The target was the bacterial sulfur carrier protein ThiS.

Target sequence: MSDAIRVRVNGEERELQRDTSIASLLLGVDELLGAAVARNREVVPRLQWALTFLHDGDEVEIVRPVQGGAW

Starting antibody Fv, with heavy (H:) and light (L:) chains each numbered sequentially: VH: QVQLVQSGAEVKKPGSSVKVSCKASGGTFTDAEYSWVRQAPGQGLEYLGEVYPLFGITNYNKKFKGRVTITADKSTSTAYMELSSLRSEDTAVYYCARPELKVPAGGKPKIYWGQGTMVTVSS VL: DVVMTQSPLSLPVTLGQPASISCRSSQSLLDSNGNNRLNWFQQRPGQSPRRLIYKGSNRASGVPDRFSGSGSGTDFTLKISRVEAEDVGVYYCMQALQLPPTFGQGTKLEIK

The predicted pose of the binder on its target:
Amino acid sequence: MSDAIRVRVNGEERELQRDTSIASLLLGVDELLGAAVARNREVVPRLQWALTFLHDGDEVEIVRPVQGGAW
Amino acid sequence: QVQLVQSGAEVKKPGSSVKVSCKASGGTFTDAEYSWVRQAPGQGLEYLGEVYPLFGITNYNKKFKGRVTITADKSTSTAYMELSSLRSEDTAVYYCARPELKVPAGGKPKIYWGQGTMVTVSS
Amino acid sequence: DVVMTQSPLSLPVTLGQPASISCRSSQSLLDSNGNNRLNWFQQRPGQSPRRLIYKGSNRASGVPDRFSGSGSGTDFTLKISRVEAEDVGVYYCMQALQLPPTFGQGTKLEIK
């Protein structure tokens, strides 16, 4: 079995290691002040990021409003 | 193809409130933010605020200090902007804009715009 | 707030000639990924705005290649290589790095 999973992040496919958490996906905490994450259309609270693991086929949406959003 | 259709023009007295709607069709309503930008006659563009319907997050230009409320109704695919305590200087065309959160593979990010809603505030 | 300053504010141009619009920001628009969070918009008379350039230099979908954006940090330029009659309108730069996003004052392009 492959140790990789495929997910979509903001519509873009990414290959990740099995057992990647949302916290691991997000790289670095300081750029994420005020950020929000949803997995499969459900918001994941910040306190749950390190304990929420991604699976093959997951859709992840990340917004960073302090950086002008999607503009 | 996404379309944004805004509610019709409004004439208001100072001190009242106005609520402008922006109905989205096509695409997925929660795949975007919805932003509001206004333009006074003969003037430039000014950002009011935004909502992220999936997250329920809003952001506001602090210039308006609680006079602006932006909401989204996922069941009707409609974003709203309410401006209270209206003044004559709030006379403007109000636009909704939909910058895409998801970029299609190999595509470019798009912004869809409503047709604009004229709000006139006069005594 | 980040202040965006455009020049010139009025730009009469002869058809077929180049046009250049300057936009300066009060602070750097580079984000942590090295992208300049600067947009250019066109607003034709009576129409909603339309994005021409995003992230400083990327042409939006459906925008003719006679439009180009350049610059970095605090100093940005929109160029039109050969002005056509359909290019009449007002051009705005906009920073998308910090809340609130802010626009320049606009540059009105006219055919003389």
């Amino acid at each position: 079995m492959s140790d990789a999973i495929r997910v979509r992040v903001n519509g873009e496919e990414r290959e990740l290691q099995r057992d990647t958490s949302i916290a691991s996906l997000l790289l670095g905490v300081d750029e994420l002040l005020g950020a929000a994450v949803a997995r499969n259309r459900e918001v994941v609270p910040r306190l749950q990021w390190a304990l929420t693991f991604l699976h093959d086929g997951d859709e992840v949406e990340i917004v960073r409003p302090v950086q002008g959003g999607a503009w | 193809q996404v379309q944004l259709v805004q509610s019709g023009a409004e004439v208001k007295k100072p001190g009242s409130s106005v609520k402008v709607s922006c109905k989205a069709s096509g695409g997925t309503f929660t795949d975007a933010e919805y932003s509001w930008v206004r333009q006074a006659p003969g003037q430039g563009l000014e950002y009011l605020g935004e909502v992220y319907p999936l997250f329920g997050i809003t952001n506001y230009n602090k210039k308006f200090k609680g006079r602006v409320t932006i909401t989204a109704d996922k069941s009707t695919s409609t974003a709203y902007m309410e401006l209270s305590s209206l003044r004559s200087e709030d006379t403007a065309v109000y636009y909704c804009a939909r910058p895409e959160l998801k970029v299609p593979a190999g595509g470019k990010p798009k912004i869809y715009w409503g047709q604009g809603t004229m709000v006139t505030v006069s005594s | 707030d980040v202040v965006m300053t455009q020049s010139p504010l009025s730009l009469p141009v002869t058809l077929g000639q180049p046009a250049s619009i300057s936009c300066r920001s009060s602070q750097s628009l580079l984000d942590s990924n090295g992208n300049n969070r600067l947009n250019w918009f066109q607003q034709r008379p009576g129409q909603s705005p339309r994005r021409l350039i995003y992230k400083g230099s990327n042409r939006a979908s459906g925008v003719p290649d006679r439009f180009s954006g350049s610059g970095s940090g605090t100093d940005f330029t929109l160029k039109i290589s050969r002005v056509e009659a359909e290019d009449v309108g007002v051009y705005y730069c906009m920073q998308a790095l910090q809340l609130p996003p802010t626009f320049g004052q606009g540059t009105k392009l006219e055919i003389k």

All structures and outcomes described here came from computation, not from experiment.

## Design 1

The first replacements were H:Asp31 to Trp and L:Ser32 to Asp. H:Asp31, in CDR-H1, had formed a salt bridge with target Arg41 while lying near target Glu61; L:Ser32 had no stable contact. The model said the pair greatly weakened the interface, so the starting design remained the parent. No reliable pose emerged. Trading the salt bridge for a bulky indole was a plausible cause, though the two replacements could not be separated.

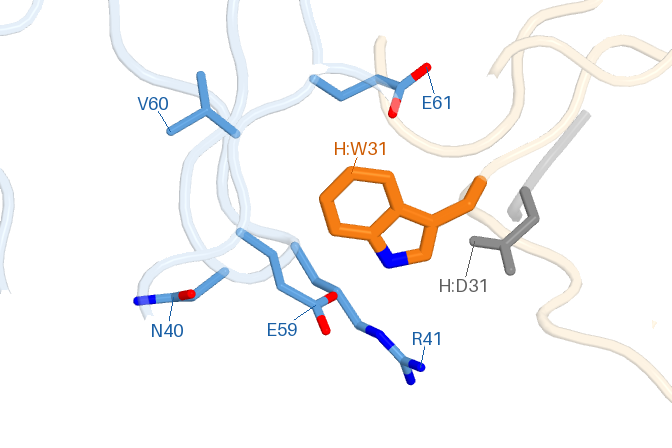
H:Asp31 to Trp near target Arg41 and Glu61, with the old side chain gray, the new one orange and target residues blue. Here and below, any dashes link polar atoms that lie close in one sampled model; the text counts only contacts that most of the models share.

## Design 2

L:Pro101 to Leu changed a CDR-L3 residue that made no consistent contact. The model suggested that recognition of the target was essentially unaffected, and the parent was kept. The leucine packed against the target's terminal Trp71, but this added hydrophobic contact brought no clear gain alone.

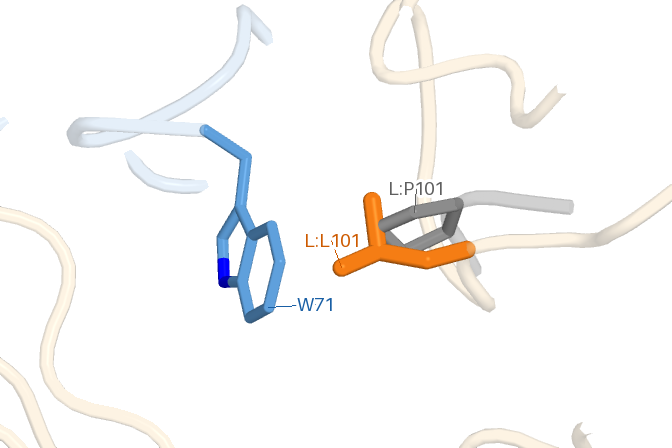
L:Pro101 to Leu beside target Trp71.

## Design 3

H:Leu101 to Ile and H:Ala105 to Pro both fell in CDR-H3. The leucine had packed against target Val63, while the alanine had no lasting contact. When they were introduced, predicted binding improved, and this design became the parent. H:Ile101 still met Val63, and H:Pro105 grazed target Arg8 and Gly11. A β-branched side chain and a proline both restrict the backbone, so either might have steadied the loop.

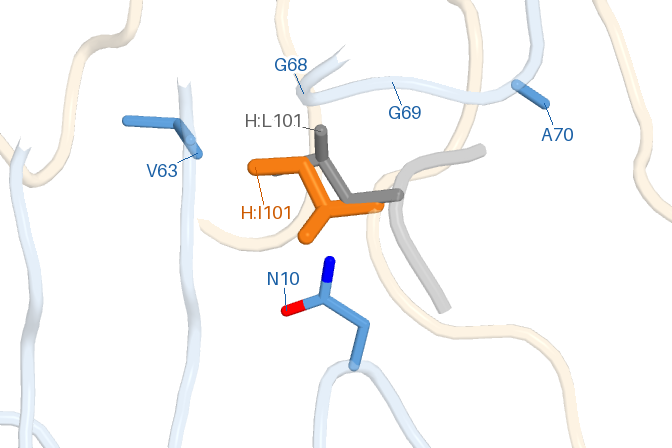
H:Leu101 to Ile among target Asn10, Val63 and Ala70.

## Design 4

Next came H:Ser35 to Asp and H:Gly107 to Lys. The serine had hydrogen-bonded to and packed against target Trp71; the glycine had no regular partner. The pair hurt predicted binding and was set aside. H:Asp35 kept both Trp71 interactions and H:Lys107 found no partner, but the backbone hydrogen bond between H:Val103 and target Asn10 disappeared. Removing a flexible glycine may have shifted CDR-H3.

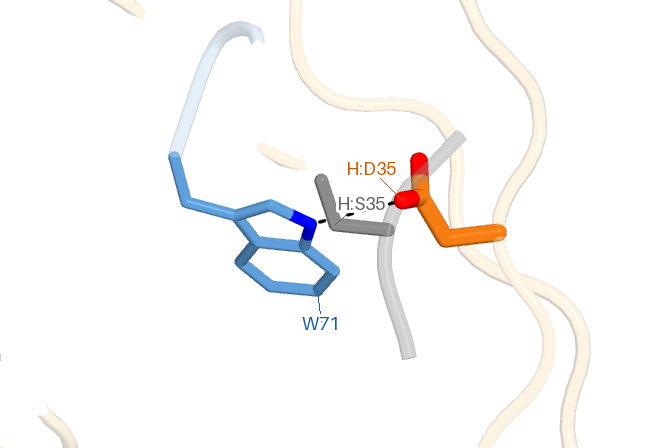
H:Ser35 to Asp beside target Trp71.

## Design 5

This design combined H:Glu33 to Gln, H:Ser35 to Asp and L:Pro101 to Leu. In the parent, the glutamate hydrogen-bonded to the backbone of target Gly69, the serine engaged target Trp71, and the proline lay against target Val66. By the model's reckoning, the variant was a stronger binder, and all three replacements were carried forward.

H:Gln33 bonded to the backbone of target Ala70, H:Asp35 and L:Leu101 both met Trp71, and L:Arg37 gained a hydrogen bond to the backbone of target Gln67. The set seemed to hold the target's tail better. Only the glutamine had not been tried before, and its amide can both donate and accept hydrogen bonds, but its contribution was not isolated.

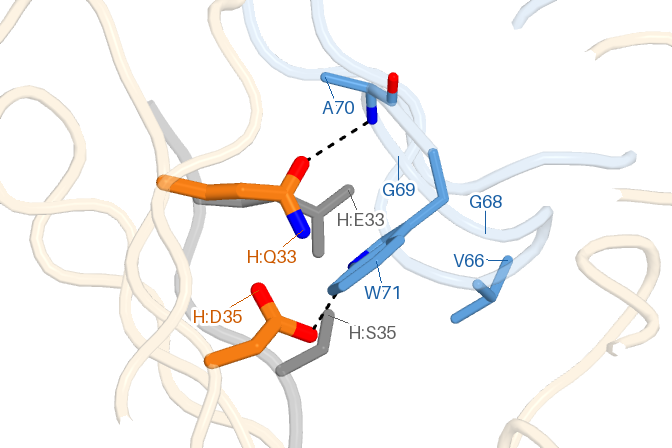
H:Glu33 to Gln and H:Ser35 to Asp near target Gly69, Ala70 and Trp71.

## Design 6

H:Ile101 to Leu was paired with L:Gln98 to Asp. The isoleucine had rested on target Val63, and the glutamine had brushed target Val66. The pair was expected to weaken binding, and the parent stood. Both new residues kept the same contacts, leaving the loss unexplained. Together with design 3, the result fitted a preference for isoleucine at H:101 without proving one.

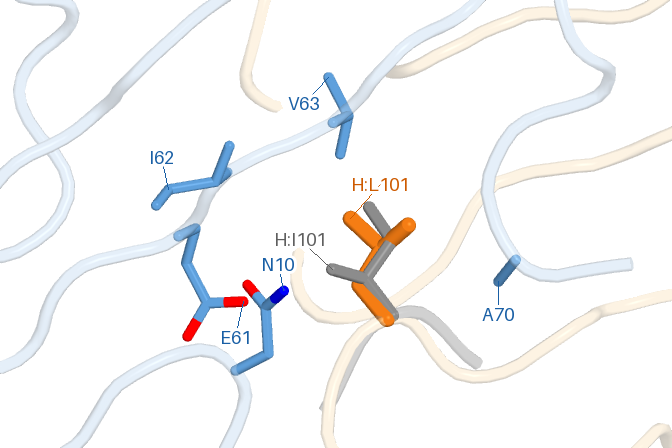
H:Ile101 to Leu near target Glu61 and Val63.

## Design 7

The replacements were H:Asn59 to Tyr, H:Lys102 to Arg and L:Arg37 to Met. The asparagine had grazed target Pro65, the lysine had salt-bridged target Glu59 and Glu61, and the arginine had bonded to the target backbone at Gln67, Gly69 and Trp71. The model said the interface became much weaker, and none was kept.

H:Tyr59 still only grazed Pro65, and H:Arg102 retained the salt bridges but lost the lysine's packing against target Asn10 and Glu61. L:Met37 merely brushed Trp71. Its side chain could not donate hydrogen bonds to the tail, which probably contributed.

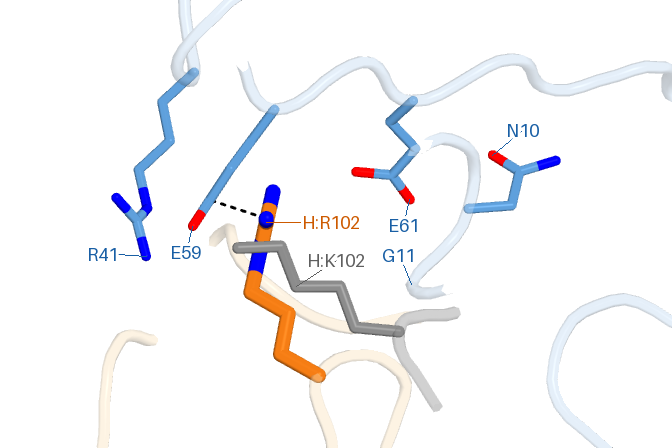
H:Lys102 to Arg among target Asn10, Arg41, Glu59 and Glu61.

## Design 8

H:Asp35 to Val, H:Tyr52 to Met and H:Leu54 to Gly came together. The aspartate had bonded to target Trp71, while in CDR-H2 the tyrosine covered target Val63 and Pro65, and the leucine target Ala38 and Arg41. The model suggested severely hindered recognition, so the parent stayed. The variant could not be placed reliably. Losing a hydrogen bond and hydrophobic bulk at once may have loosened separate parts of the interface.

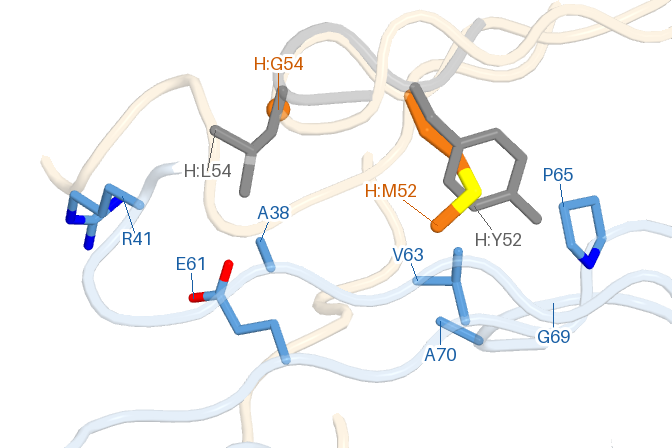
H:Tyr52 to Met and H:Leu54 to Gly, laid onto the parent's pose, near target Ala38, Arg41, Val63 and Pro65.

## Design 9

H:Lys102 to Leu changed the partner of target Glu59 and Glu61, and L:Gln98 to Tyr changed a residue skimming target Val66. When both entered the parent, modelled binding fell sharply, and they were dropped. H:Leu102 packed against target Arg41, L:Tyr98 stayed marginal, and neighboring L:Leu99 lost its contact with Val66. The missing salt bridges were a likely cost, since leucine offered the acidic patch no countercharge.

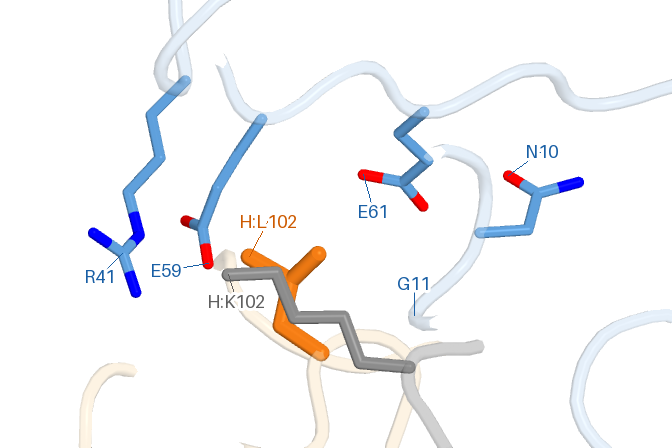
H:Lys102 to Leu near target Arg41, Glu59 and Glu61.

## Design 10

The next replacement, H:Thr28 to Ile, involved a CDR-H1 residue at the edge of target Arg41. It helped predicted binding and gave a new parent. The isoleucine also touched Arg41 only lightly. Elsewhere, H:Phe55 gained packing against target Val43, and H:Thr30 lost its hydrogen bond to Arg41. The benefit may therefore have been indirect, through a small change in how the binder sat.

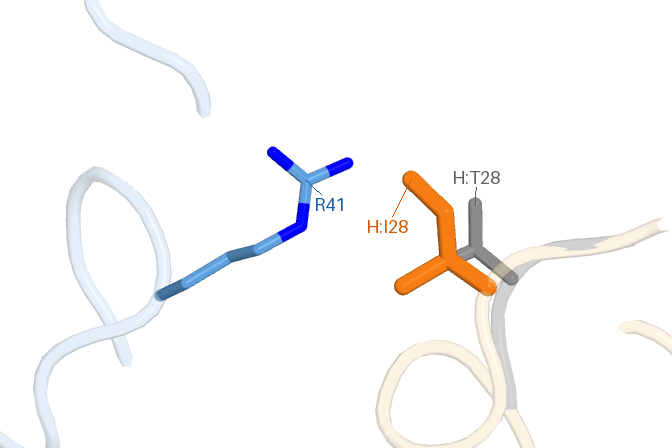
H:Thr28 to Ile beside target Arg41.

## Design 11

H:Tyr52 to Ile replaced the ring lying across target Val63 and Pro65. It was expected to weaken binding greatly and was not retained. The isoleucine reached Pro65 but not Val63, and L:Leu99 came off target Val66. New CDR-H1 contacts did not compensate, suggesting that this position needed tyrosine's reach as well as its hydrophobic surface.

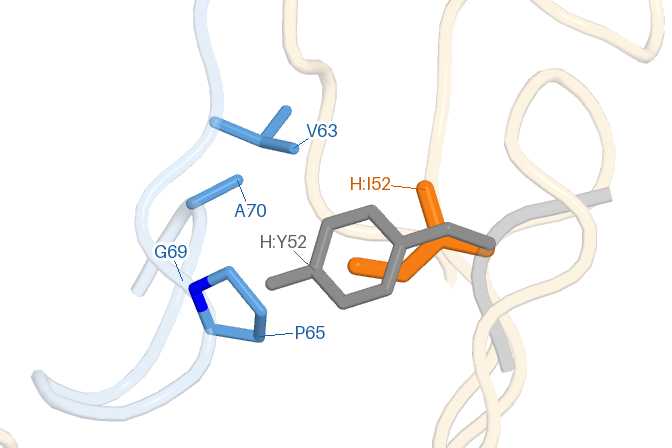
H:Tyr52 to Ile near target Val63 and Pro65.

## Design 12

L:Ser32 to Tyr accompanied L:Leu99 to Trp. The serine had lain against target Asp30, and the leucine against target Pro65 and Val66. The model said the pair weakened the interface considerably, and the parent was unchanged. L:Tyr32 reached target Asp30 and Glu31, but L:Trp99 only skimmed Val66. The indole may have been too large for the place the leucine had occupied.

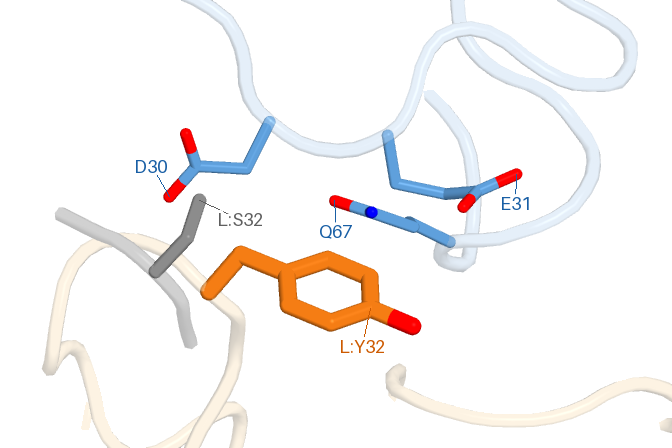
L:Ser32 to Tyr near target Asp30, Glu31 and Gln67.

## Design 13

This design carried H:Asp31 to Gly, H:Ile101 to Arg and H:Lys102 to Met. The aspartate had paired with target Arg41 and the lysine with target Glu59, while the isoleucine packed against target Glu61 and Val63. The model suggested far poorer recognition, and the set was discarded.

H:Gly31 lost contact, H:Arg101 salt-bridged Glu61 but left Val63, and H:Met102 simply packed against both glutamates. The backbone bond from H:Val103 to target Asn10 also went. The new charge pair apparently could not repay these losses.

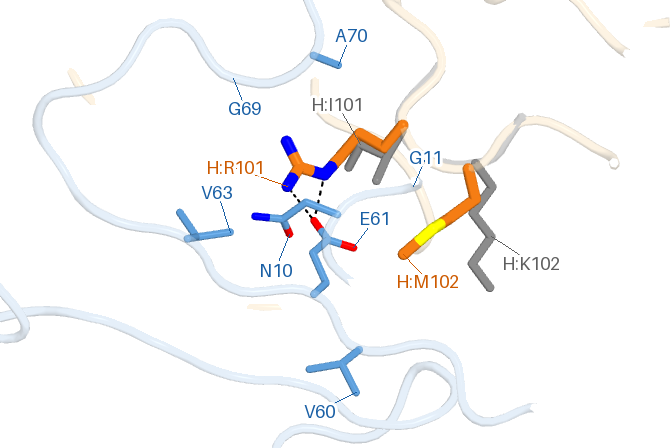
H:Lys102 to Met and H:Ile101 to Arg near target Asn10, Glu61 and Val63, with the parent laid onto the new pose.

## Design 14

The replacements were H:Val103 to Ile, L:Ser32 to Ala and L:Leu101 to Pro, at residues contacting target Asn10, Asp30 and Trp71, respectively. When they were introduced, computed binding was much weaker, and the parent remained. H:Ile103 preserved the backbone bond, L:Ala32 made only glancing contacts, and L:Pro101 left Trp71. L:Leu99 also lost target Pro65 and Val66, so a looser CDR-L3 grip was a possible cause.

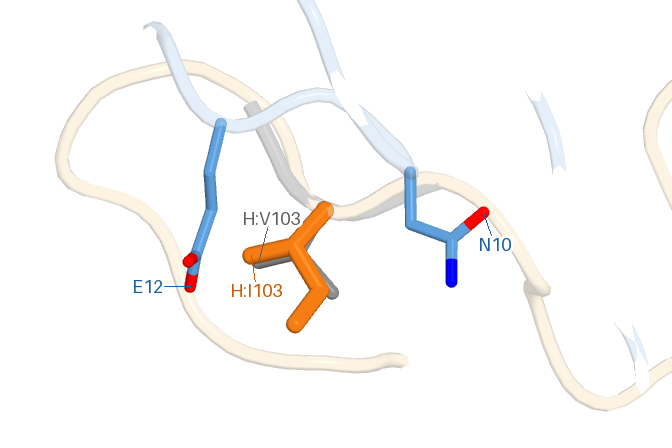
H:Val103 to Ile near target Asn10 and Glu12.

## Design 15

Next were H:Phe55 to Met, H:Ile111 to Tyr and L:Met94 to Asn. The phenylalanine had covered target Ala36, Val37, Ala38, Val43, Glu61 and Val63; the other two had flanked target Trp71. The set badly hurt predicted binding and was rejected. No dependable pose resulted. Added bulk and polarity around Trp71, or the loss of the phenyl ring, could each have contributed.

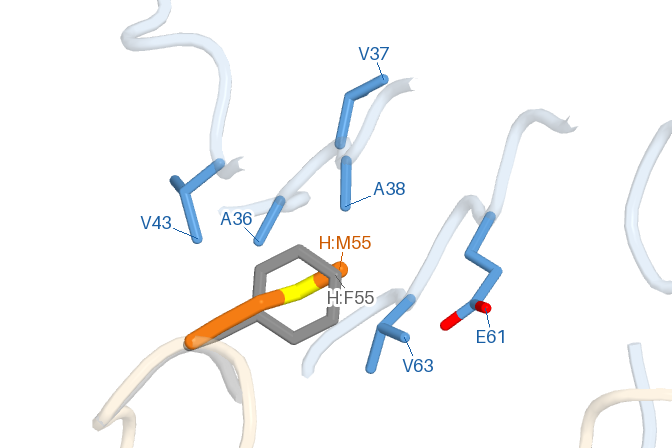
H:Phe55 to Met near target Ala36, Ala38, Val43 and Val63.

## Design 16

H:Tyr52 to Val and H:Ile101 to Phe changed two partners of target Val63, while L:Asn33 to Ser changed a residue without stable contacts. By the model's reckoning, this was a much weaker binder, and it went no further. H:Phe101 kept the packing against target Glu61 and Val63, and L:Ser33 stayed uninvolved. H:Val52 scarcely reached target Val63 or Pro65, so shortening this side chain probably mattered, as in design 11.

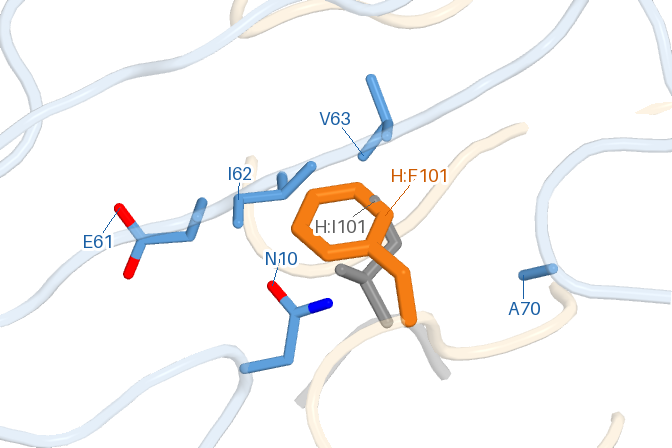
H:Ile101 to Phe near target Glu61 and Val63.

## Design 17

H:Ile28 to Leu, H:Asp35 to Arg and L:Leu97 to Met were combined. The aspartate had bonded to target Trp71, while the isoleucine grazed target Arg41 and the leucine target Val66, Gln67 and Gly68. The set was expected to weaken binding severely, and the parent was kept. With no trustworthy pose, the cause was uncertain, though a long, positive arginine might have crowded the Trp71 pocket.

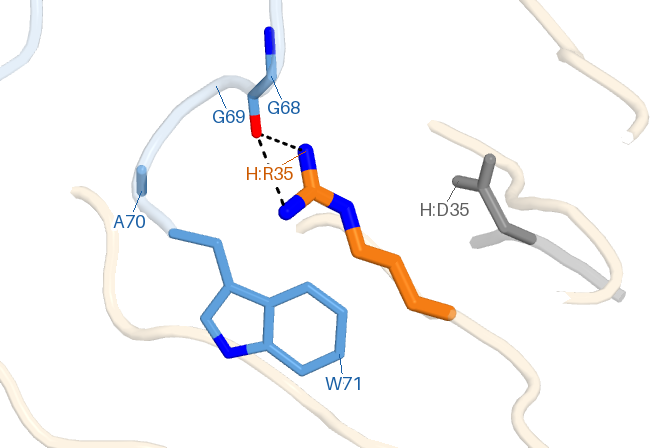
H:Asp35 to Arg near target Ala70 and Trp71.

## Design 18

H:Phe55 to Val replaced the ring spanning the target's strands around Ala38 and Val63. By the model's estimate, it greatly weakened the interface, and it was not adopted. Valine kept target Ala36, Val43 and Val63 but lost Val37, Ala38 and Glu61, and CDR-H3 let go of target Asn10. The smaller side chain was probably unable to cover this broad, largely hydrophobic patch.

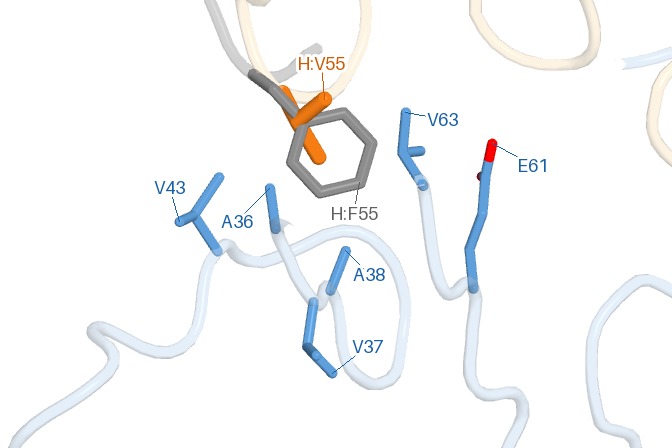
H:Phe55 to Val among target Ala36, Val37, Ala38, Val43, Glu61 and Val63.

## What the predictions favored

Design 10 was the best overall and was predicted to bind far better than the start. It carried H:Thr28 to Ile, H:Glu33 to Gln, H:Ser35 to Asp, H:Leu101 to Ile, H:Ala105 to Pro and L:Pro101 to Leu.

Final sequence: VH: QVQLVQSGAEVKKPGSSVKVSCKASGGIFTDAQYDWVRQAPGQGLEYLGEVYPLFGITNYNKKFKGRVTITADKSTSTAYMELSSLRSEDTAVYYCARPEIKVPPGGKPKIYWGQGTMVTVSS VL: DVVMTQSPLSLPVTLGQPASISCRSSQSLLDSNGNNRLNWFQQRPGQSPRRLIYKGSNRASGVPDRFSGSGSGTDFTLKISRVEAEDVGVYYCMQALQLPLTFGQGTKLEIK

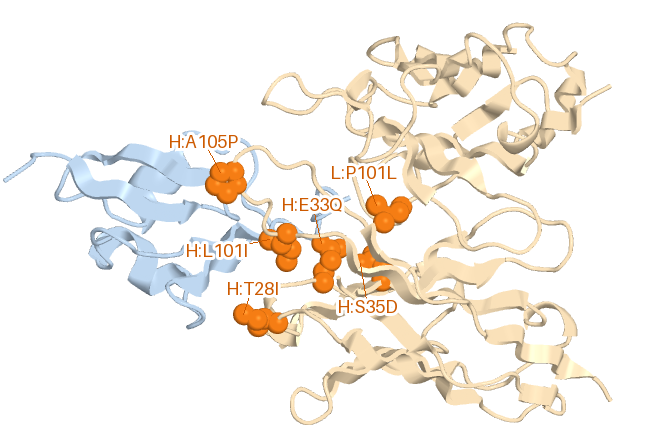
The final complex, with the target pale blue, the binder pale orange and side chains differing from the start as orange spheres.

The predictions favored a largely hydrophobic pocket for target Trp71, lined by H:Ala97, H:Pro99, H:Ile111, H:Trp113, L:Phe41, L:Met94, L:Ala96 and L:Leu101, with a small hydrogen-bonding residue at H:35. H:Gln33 and L:Arg37 held the backbone of the target's tail, and L:Leu99 covered target Pro65 and Val66.

On the target's strands, they favored the aromatic rings of H:Tyr52 and H:Phe55, the preferences best supported by single replacements, with H:Ile101 alongside. Around these sat an acid at H:31 for target Arg41, a lysine at H:102 for target Glu59, and the H:Val103 backbone bond to target Asn10. Isoleucine was preferred to threonine at H:28 despite little direct contact.

The clearest thing to avoid was a smaller aliphatic residue at H:52 or H:55. Less certainly, because the replacements came in groups, the predictions also disfavored removing the charges at H:31, H:102 or L:37, and adding bulk at H:35, H:111 or L:99.